Side-chain swaps in a nanobody against a bacterial Mov34/MPN/PAD-1 protein

The target was a putative Mov34/MPN/PAD-1 family protein from bacteria, possibly a single domain of it.

Target sequence: MLTIGRKLIEEIYAHGFAEAPLEACGYLAGRDGVATKYYPMTNVDQSAEHFTLDPQEQFAVVKEARQSGLQILAVAHTHPSSPARPSPEDIRLAYDPNILYVIYSLLEPPTIKAFRIRQGAVSEEEINAGA

Starting nanobody: QWQLVESGGGLVQAGGSLRLSCTASGFTFSTYHMGWYRQTAGNEREWVAFILNTGRTYYADSVEGRFTISRDNAKNTVYLQMNSLKPEDTAVYYCAATDSRFASPYDMQYWGQGTPVTVSS

Residues are numbered sequentially along each chain, not by an antibody scheme. None of these nanobodies was made or tested, and all structures and outcomes are computed predictions.

The site on the target included a largely hydrophobic stretch running from F51 through P55 to F59, and a region where L93 and Y95 lay among the charged E89, D90, R92 and D96. The starting nanobody met the first with framework W47 and CDR2 Y58, and the second with CDR3. Each variant was compared with the template, meaning the best design up to that point.

1. The CDR3 swaps A103→W and Q109→V were predicted to be harmless, with no clear gain. A103 had only grazed the target, whereas tryptophan packed against target P55 and Q58 and made a backbone hydrogen bond to Q58. Valine stayed against target Y95 but lost the glutamine's hydrogen bond to it. Gain and loss may have cancelled, and the template was unchanged.

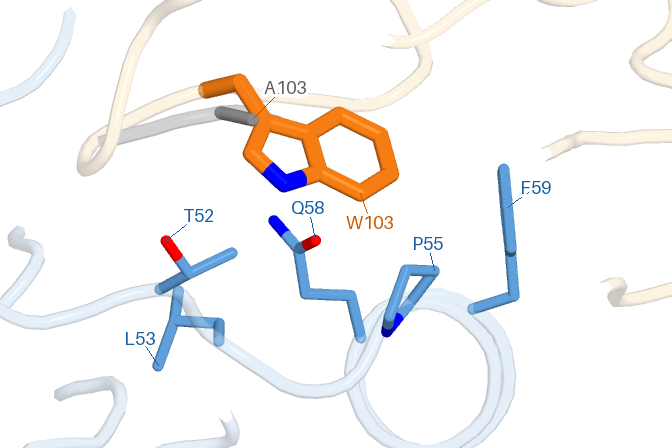
A103→W near target T52, L53, P55, Q58 and F59, with the old side chain gray, the new one orange and target residues blue. Each close-up shows one of several predicted models, with close polar atoms joined by dashes; the description keeps to bonds found in a majority of the models.

2. With R56→L in CDR2 and S100→L in CDR3, the variant ranked lower and was dropped. R56 had made no lasting contact, while S100 had hydrogen-bonded to the backbone of target L93 and rested on Y95. The variant could not be placed reliably, so it is only an inference that leucine, bulkier and lacking a hydroxyl, fitted poorly at position 100.

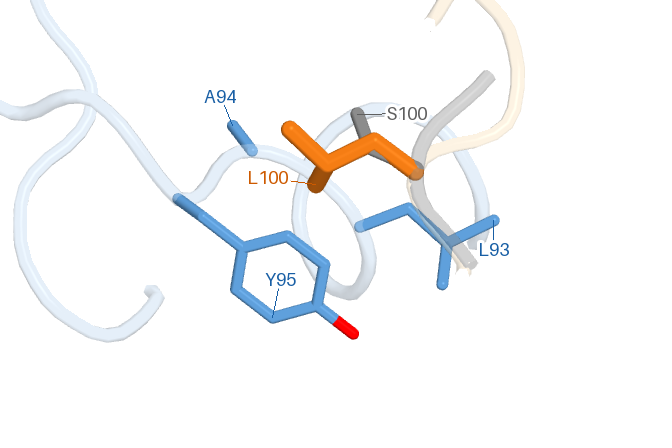
S100→L near target L93, A94 and Y95, with the variant laid onto the earlier design's pose.

3. D99→F and F102→I, both in CDR3, left computed binding about level. Position 99 lost its hydrogen bond to target Y95 and only brushed R92 and L93. Position 102 traded packing against target F51, D90 and Y101 for a backbone hydrogen bond to Q58, and binder Y59 gained one to target Q56. A shifted fit may have offset the losses. Neither swap was kept.

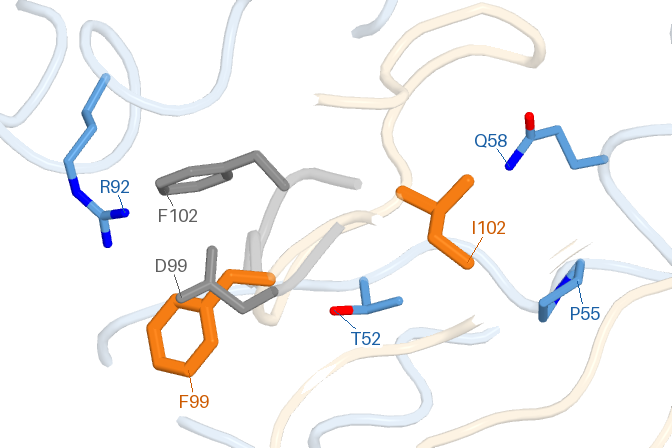
F102→I and D99→F near target T52, P55, Q58 and R92, with the old binder laid onto the new pose.

4. The CDR3 pair T98→Y and S100→R was predicted to be harmful and was discarded. T98 had lain at the edge of target Y95, and S100 directly against it. No dependable bound structure emerged, but two large side chains in place of small ones may have crowded the loop beside that ring.

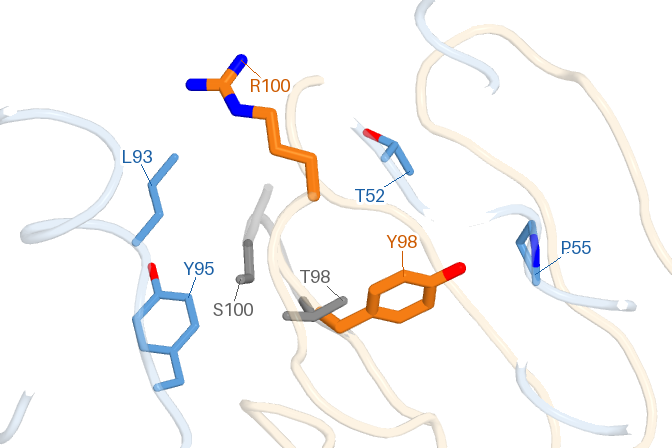
S100→R and T98→Y near target T52, P55, L93 and Y95, with the variant laid onto the earlier design's pose.

5. After F102→Y and D107→N in CDR3, computed binding went up, and this variant became the template. D107 had held a negative charge close to target D96. Neutral asparagine instead hydrogen-bonded to the backbone of target L93, Y95 and D96 and lay against Y95. Y102 still touched target F51 and Y101, and reached V75 in place of D90. Elsewhere, binder Y59 gained a backbone hydrogen bond to target Q56, and binder D99 met target L93. Relief of charge repulsion is a plausible reason, though neither swap was tried alone.

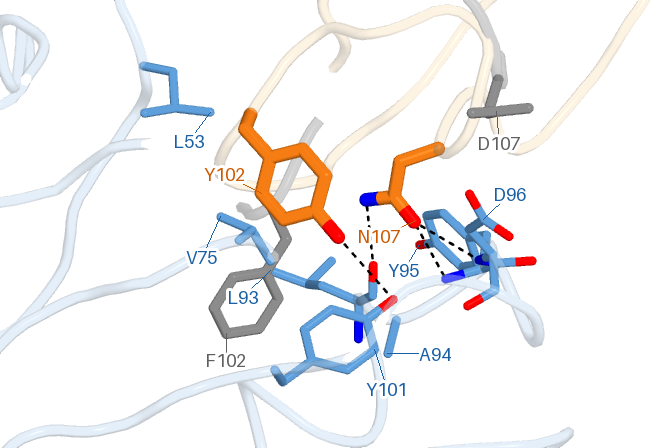
F102→Y and D107→N near target V75, L93, Y95, D96 and Y101.

6. The variant carrying Y58→M in CDR2 and S100→L in CDR3 ranked far lower and was set aside. In the template, Y58 had covered target P55 and Q56, and S100 had leaned on target Y95. Aromatic rings often stack well on proline, which flexible methionine may not have matched. With no reliable model of the complex, the damage could not be assigned to either swap.

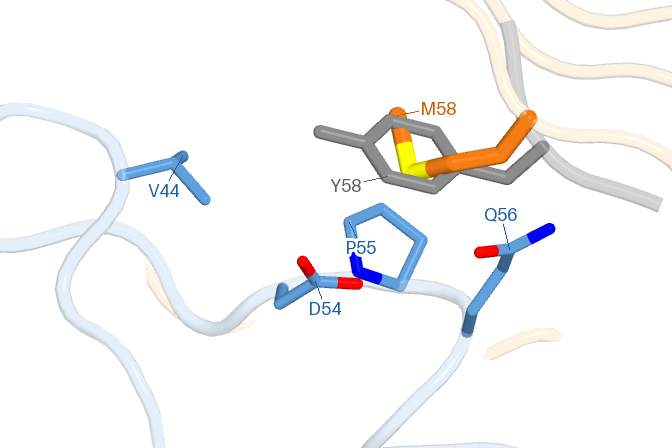
Y58→M near target V44, D54, P55 and Q56.

7. L52→Y and Y59→T in CDR2, together with A103→V and P105→H in CDR3, were predicted to be very harmful. L52 had skimmed target V44 and P55, and P105 had sat against target F59. Binder Y59 and A103 had made backbone hydrogen bonds to target Q56 and Q58, respectively. So much change against one short stretch may have spoiled the fit, but the variant's placement was too uncertain to tell. The template stood.

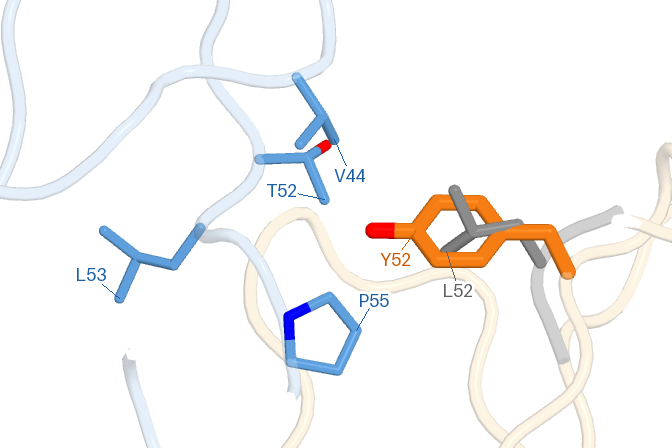
L52→Y near target V44, T52, L53 and P55.

8. With Y58→K in CDR2 and S100→V in CDR3, computed binding went down sharply, and both were rejected. The swaps replaced the ring against target P55 and Q56 and the serine against target Y95, and again no trustworthy pose was found. Different replacements had now fared like those of variant 6, suggesting that at least one of the original side chains mattered.

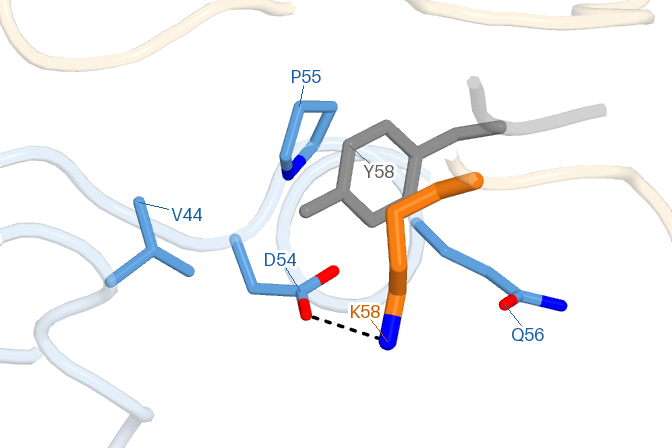
Y58→K near target V44, D54, P55 and Q56.

9. Combining Y59→R in CDR2 with D99→E, P105→Y and Q109→E in CDR3 gave a variant that ranked far higher and became the template. Proline had packed only against target F59. Tyrosine spread across target P55, Q58 and F59, hydrogen-bonded to the backbone of L53 and made a backbone hydrogen bond to Q58. R59 preserved the backbone bond to target Q56, E99 the salt bridge to target R92, and E109 the packing against target Y95. Binder F50 and L52 gained packing against target F59 and P55, respectively, and Y102 gained a hydrogen bond to target D90, although N107 lost contacts with target Y95 and D96. Y105 looked the likeliest contributor, but it was not isolated.

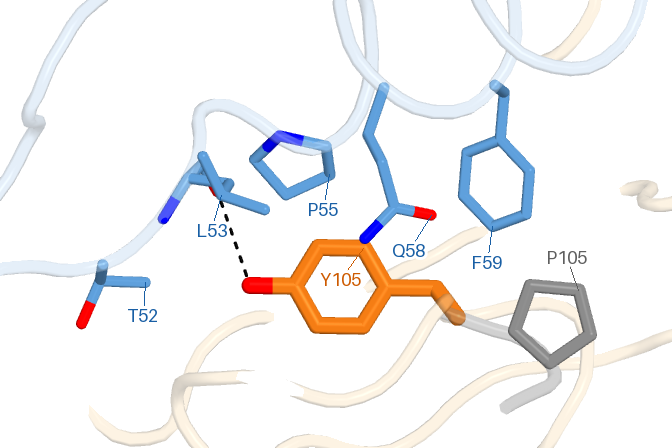
P105→Y near target T52, L53, P55, Q58 and F59.

10. Y105→V and M108→P in CDR3 were predicted to be strongly harmful and were not kept. Valine still touched target P55, Q58 and F59 but made none of the tyrosine's hydrogen bonds. Proline, which has no backbone NH, lost the backbone bond from M108 to target Y95. Binder F50, L52 and A103 also lost contacts, suggesting that the interface loosened beyond the swapped positions.

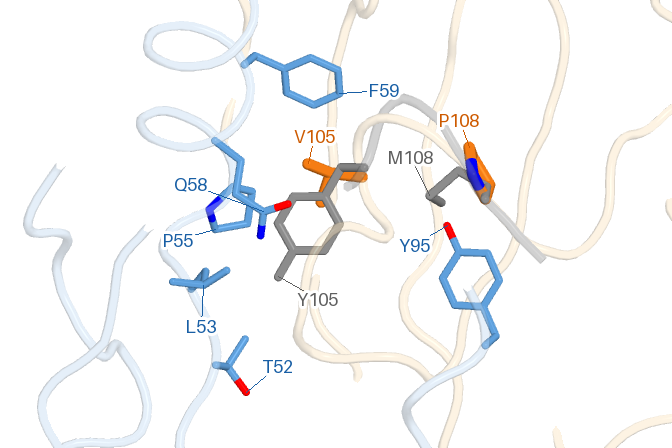
Y105→V and M108→P near target L53, P55, Q58, F59 and Y95.

11. The CDR3 swaps Y102→F and Y105→V sent computed binding far down, leaving the template in place. Phenylalanine remained among target F51, L93 and Y101 but lost the hydrogen bond to D90. Valine kept the backbone bond to target Q58 this time, yet binder F50 again came away from target F59, and L52 from target P55. The repeated pattern hinted that valine was too small to stand in for the ring.

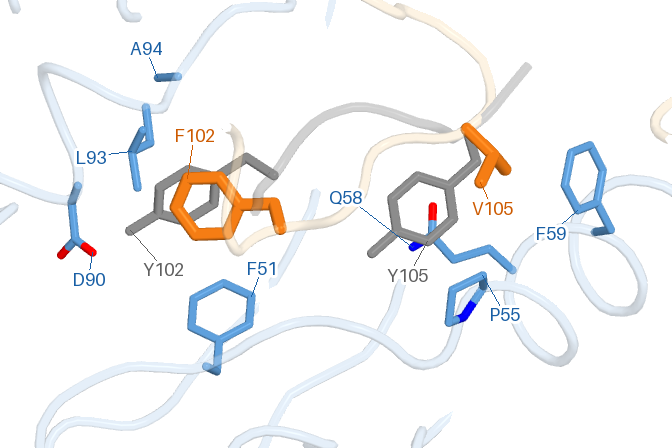
Y102→F and Y105→V near target F51, P55, Q58, F59, D90 and L93.

12. With F50→L in CDR2 and Y102→W in CDR3, the variant ranked lower and was dropped. Leucine held on to target P55 but no longer reached F59. Tryptophan added packing against target H77 and A94, and its hydrogen bond went to the backbone of D90. Binder L52 and Y105 lost contacts with target P55 and L53, respectively. Either the larger ring fitted less well, or its extra packing could not repay the losses elsewhere.

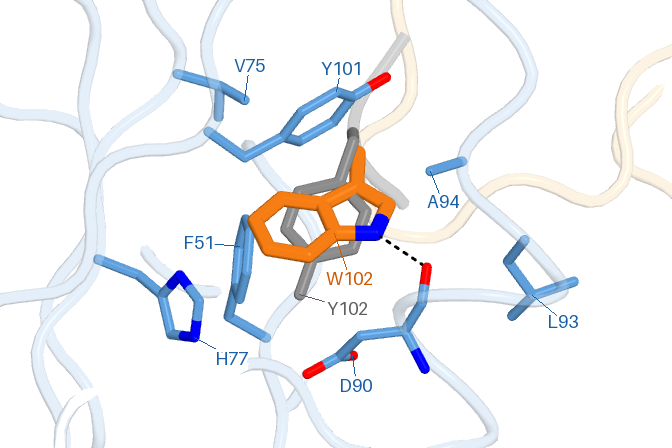
Y102→W near target F51, V75, H77, D90, A94 and Y101.

13. F50→L and R59→Q in CDR2, with R101→D and Y102→F in CDR3, were predicted to be very harmful, and none was carried forward. Binder R101 had lain along target H50, F51 and L93, hydrogen-bonded to the F51 backbone and formed a salt bridge with E89. Aspartate hardly reached the target, and its charge probably suited this acidic area poorly. L50 lost target F59 and F102 lost the hydrogen bond to target D90, while Q59 kept the backbone bond to target Q56.

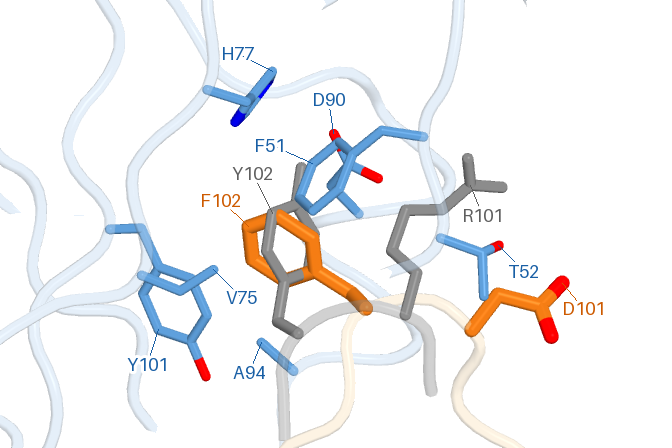
Y102→F and R101→D near target F51, T52, D90, A94 and Y101.

14. After H33→F in CDR1 and S104→N in CDR3, computed binding went up, and both swaps entered the template. Histidine had scarcely met target T52, whereas the more hydrophobic phenylalanine packed against it. Asparagine, like serine, only skirted target Y27, Q58, V62 and Y95, so the contacts pointed to F33 without proving its role. Binder L52 left target P55, and Y105 lost its bond to target L53, so neither contact appeared essential.

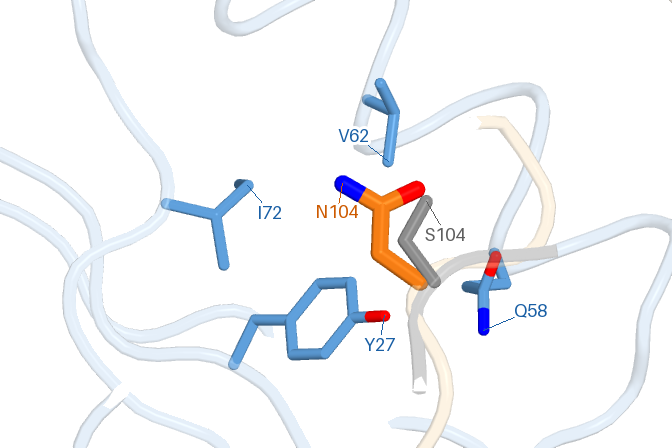
S104→N near target Y27, Q58, V62 and I72.

15. The variant with S100→N, N104→L, Y105→L and N107→R, all in CDR3, ranked far lower and was discarded. L104 gained packing against target Y27 and I72, and R107 replaced hydrogen bonds to target Y95 and D96 with a salt bridge to D96. However, position 100 lost its hydrogen bond to target L93, positions 103 and 105 lost their backbone bonds to target Q58, and binder Y106 left target F59. The new contacts apparently could not make up for a less well seated loop.

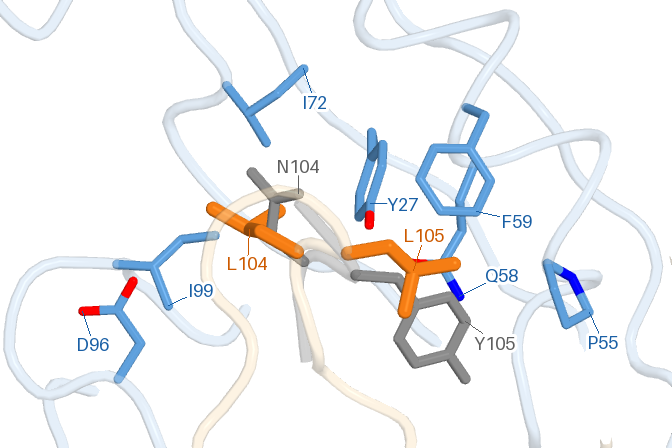
Y105→L and N104→L near target Y27, P55, Q58, F59 and I72.

The best design was variant 14, which ranked far higher than the start and had a confidently predicted interface. It carried H33→F, Y59→R, D99→E, F102→Y, S104→N, P105→Y, D107→N and Q109→E.

Final nanobody: QWQLVESGGGLVQAGGSLRLSCTASGFTFSTYFMGWYRQTAGNEREWVAFILNTGRTYRADSVEGRFTISRDNAKNTVYLQMNSLKPEDTAVYYCAATESRYANYYNMEYWGQGTPVTVSS

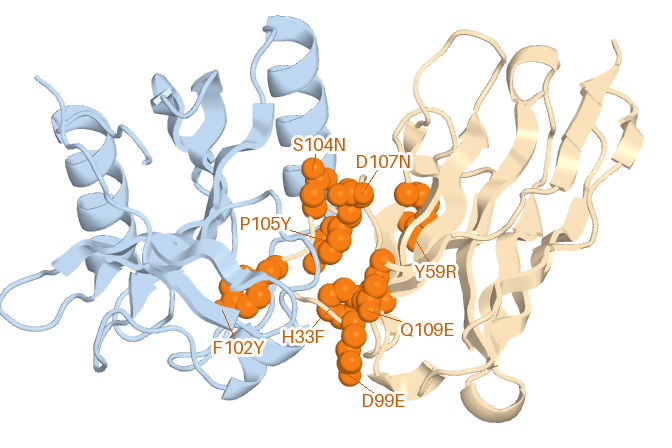
The whole final complex, with the target pale blue, the binder pale orange and the side chains that differ from the start as orange spheres.

The predictions favored aromatic cover over target P55 and F59, supplied by binder Y105, F50 and Y58 along with Y37, W47 and Y106, and by F33 at nearby target T52. In CDR3 they favored a small serine at 100 beside target L93 and Y95, a tyrosine at 102 able to hydrogen-bond to target D90, and a neutral amide at 107 beside target D96. Complementary charges completed the interface: binder E99 with target R92, binder E44 with target R66, and binder R101 with target D45, or E89 in earlier templates.

The predictions disfavored variants with a larger residue at binder position 100, a non-aromatic replacement for F50, Y58 or Y105, or an acid at 101 or 107. Because swaps always came in groups, each of these preferences is an inference. Added contacts alone did not ensure a higher rank, and the favored designs also kept CDR3 tied through backbone hydrogen bonds to target Q58 and the segment from L93 to Y95.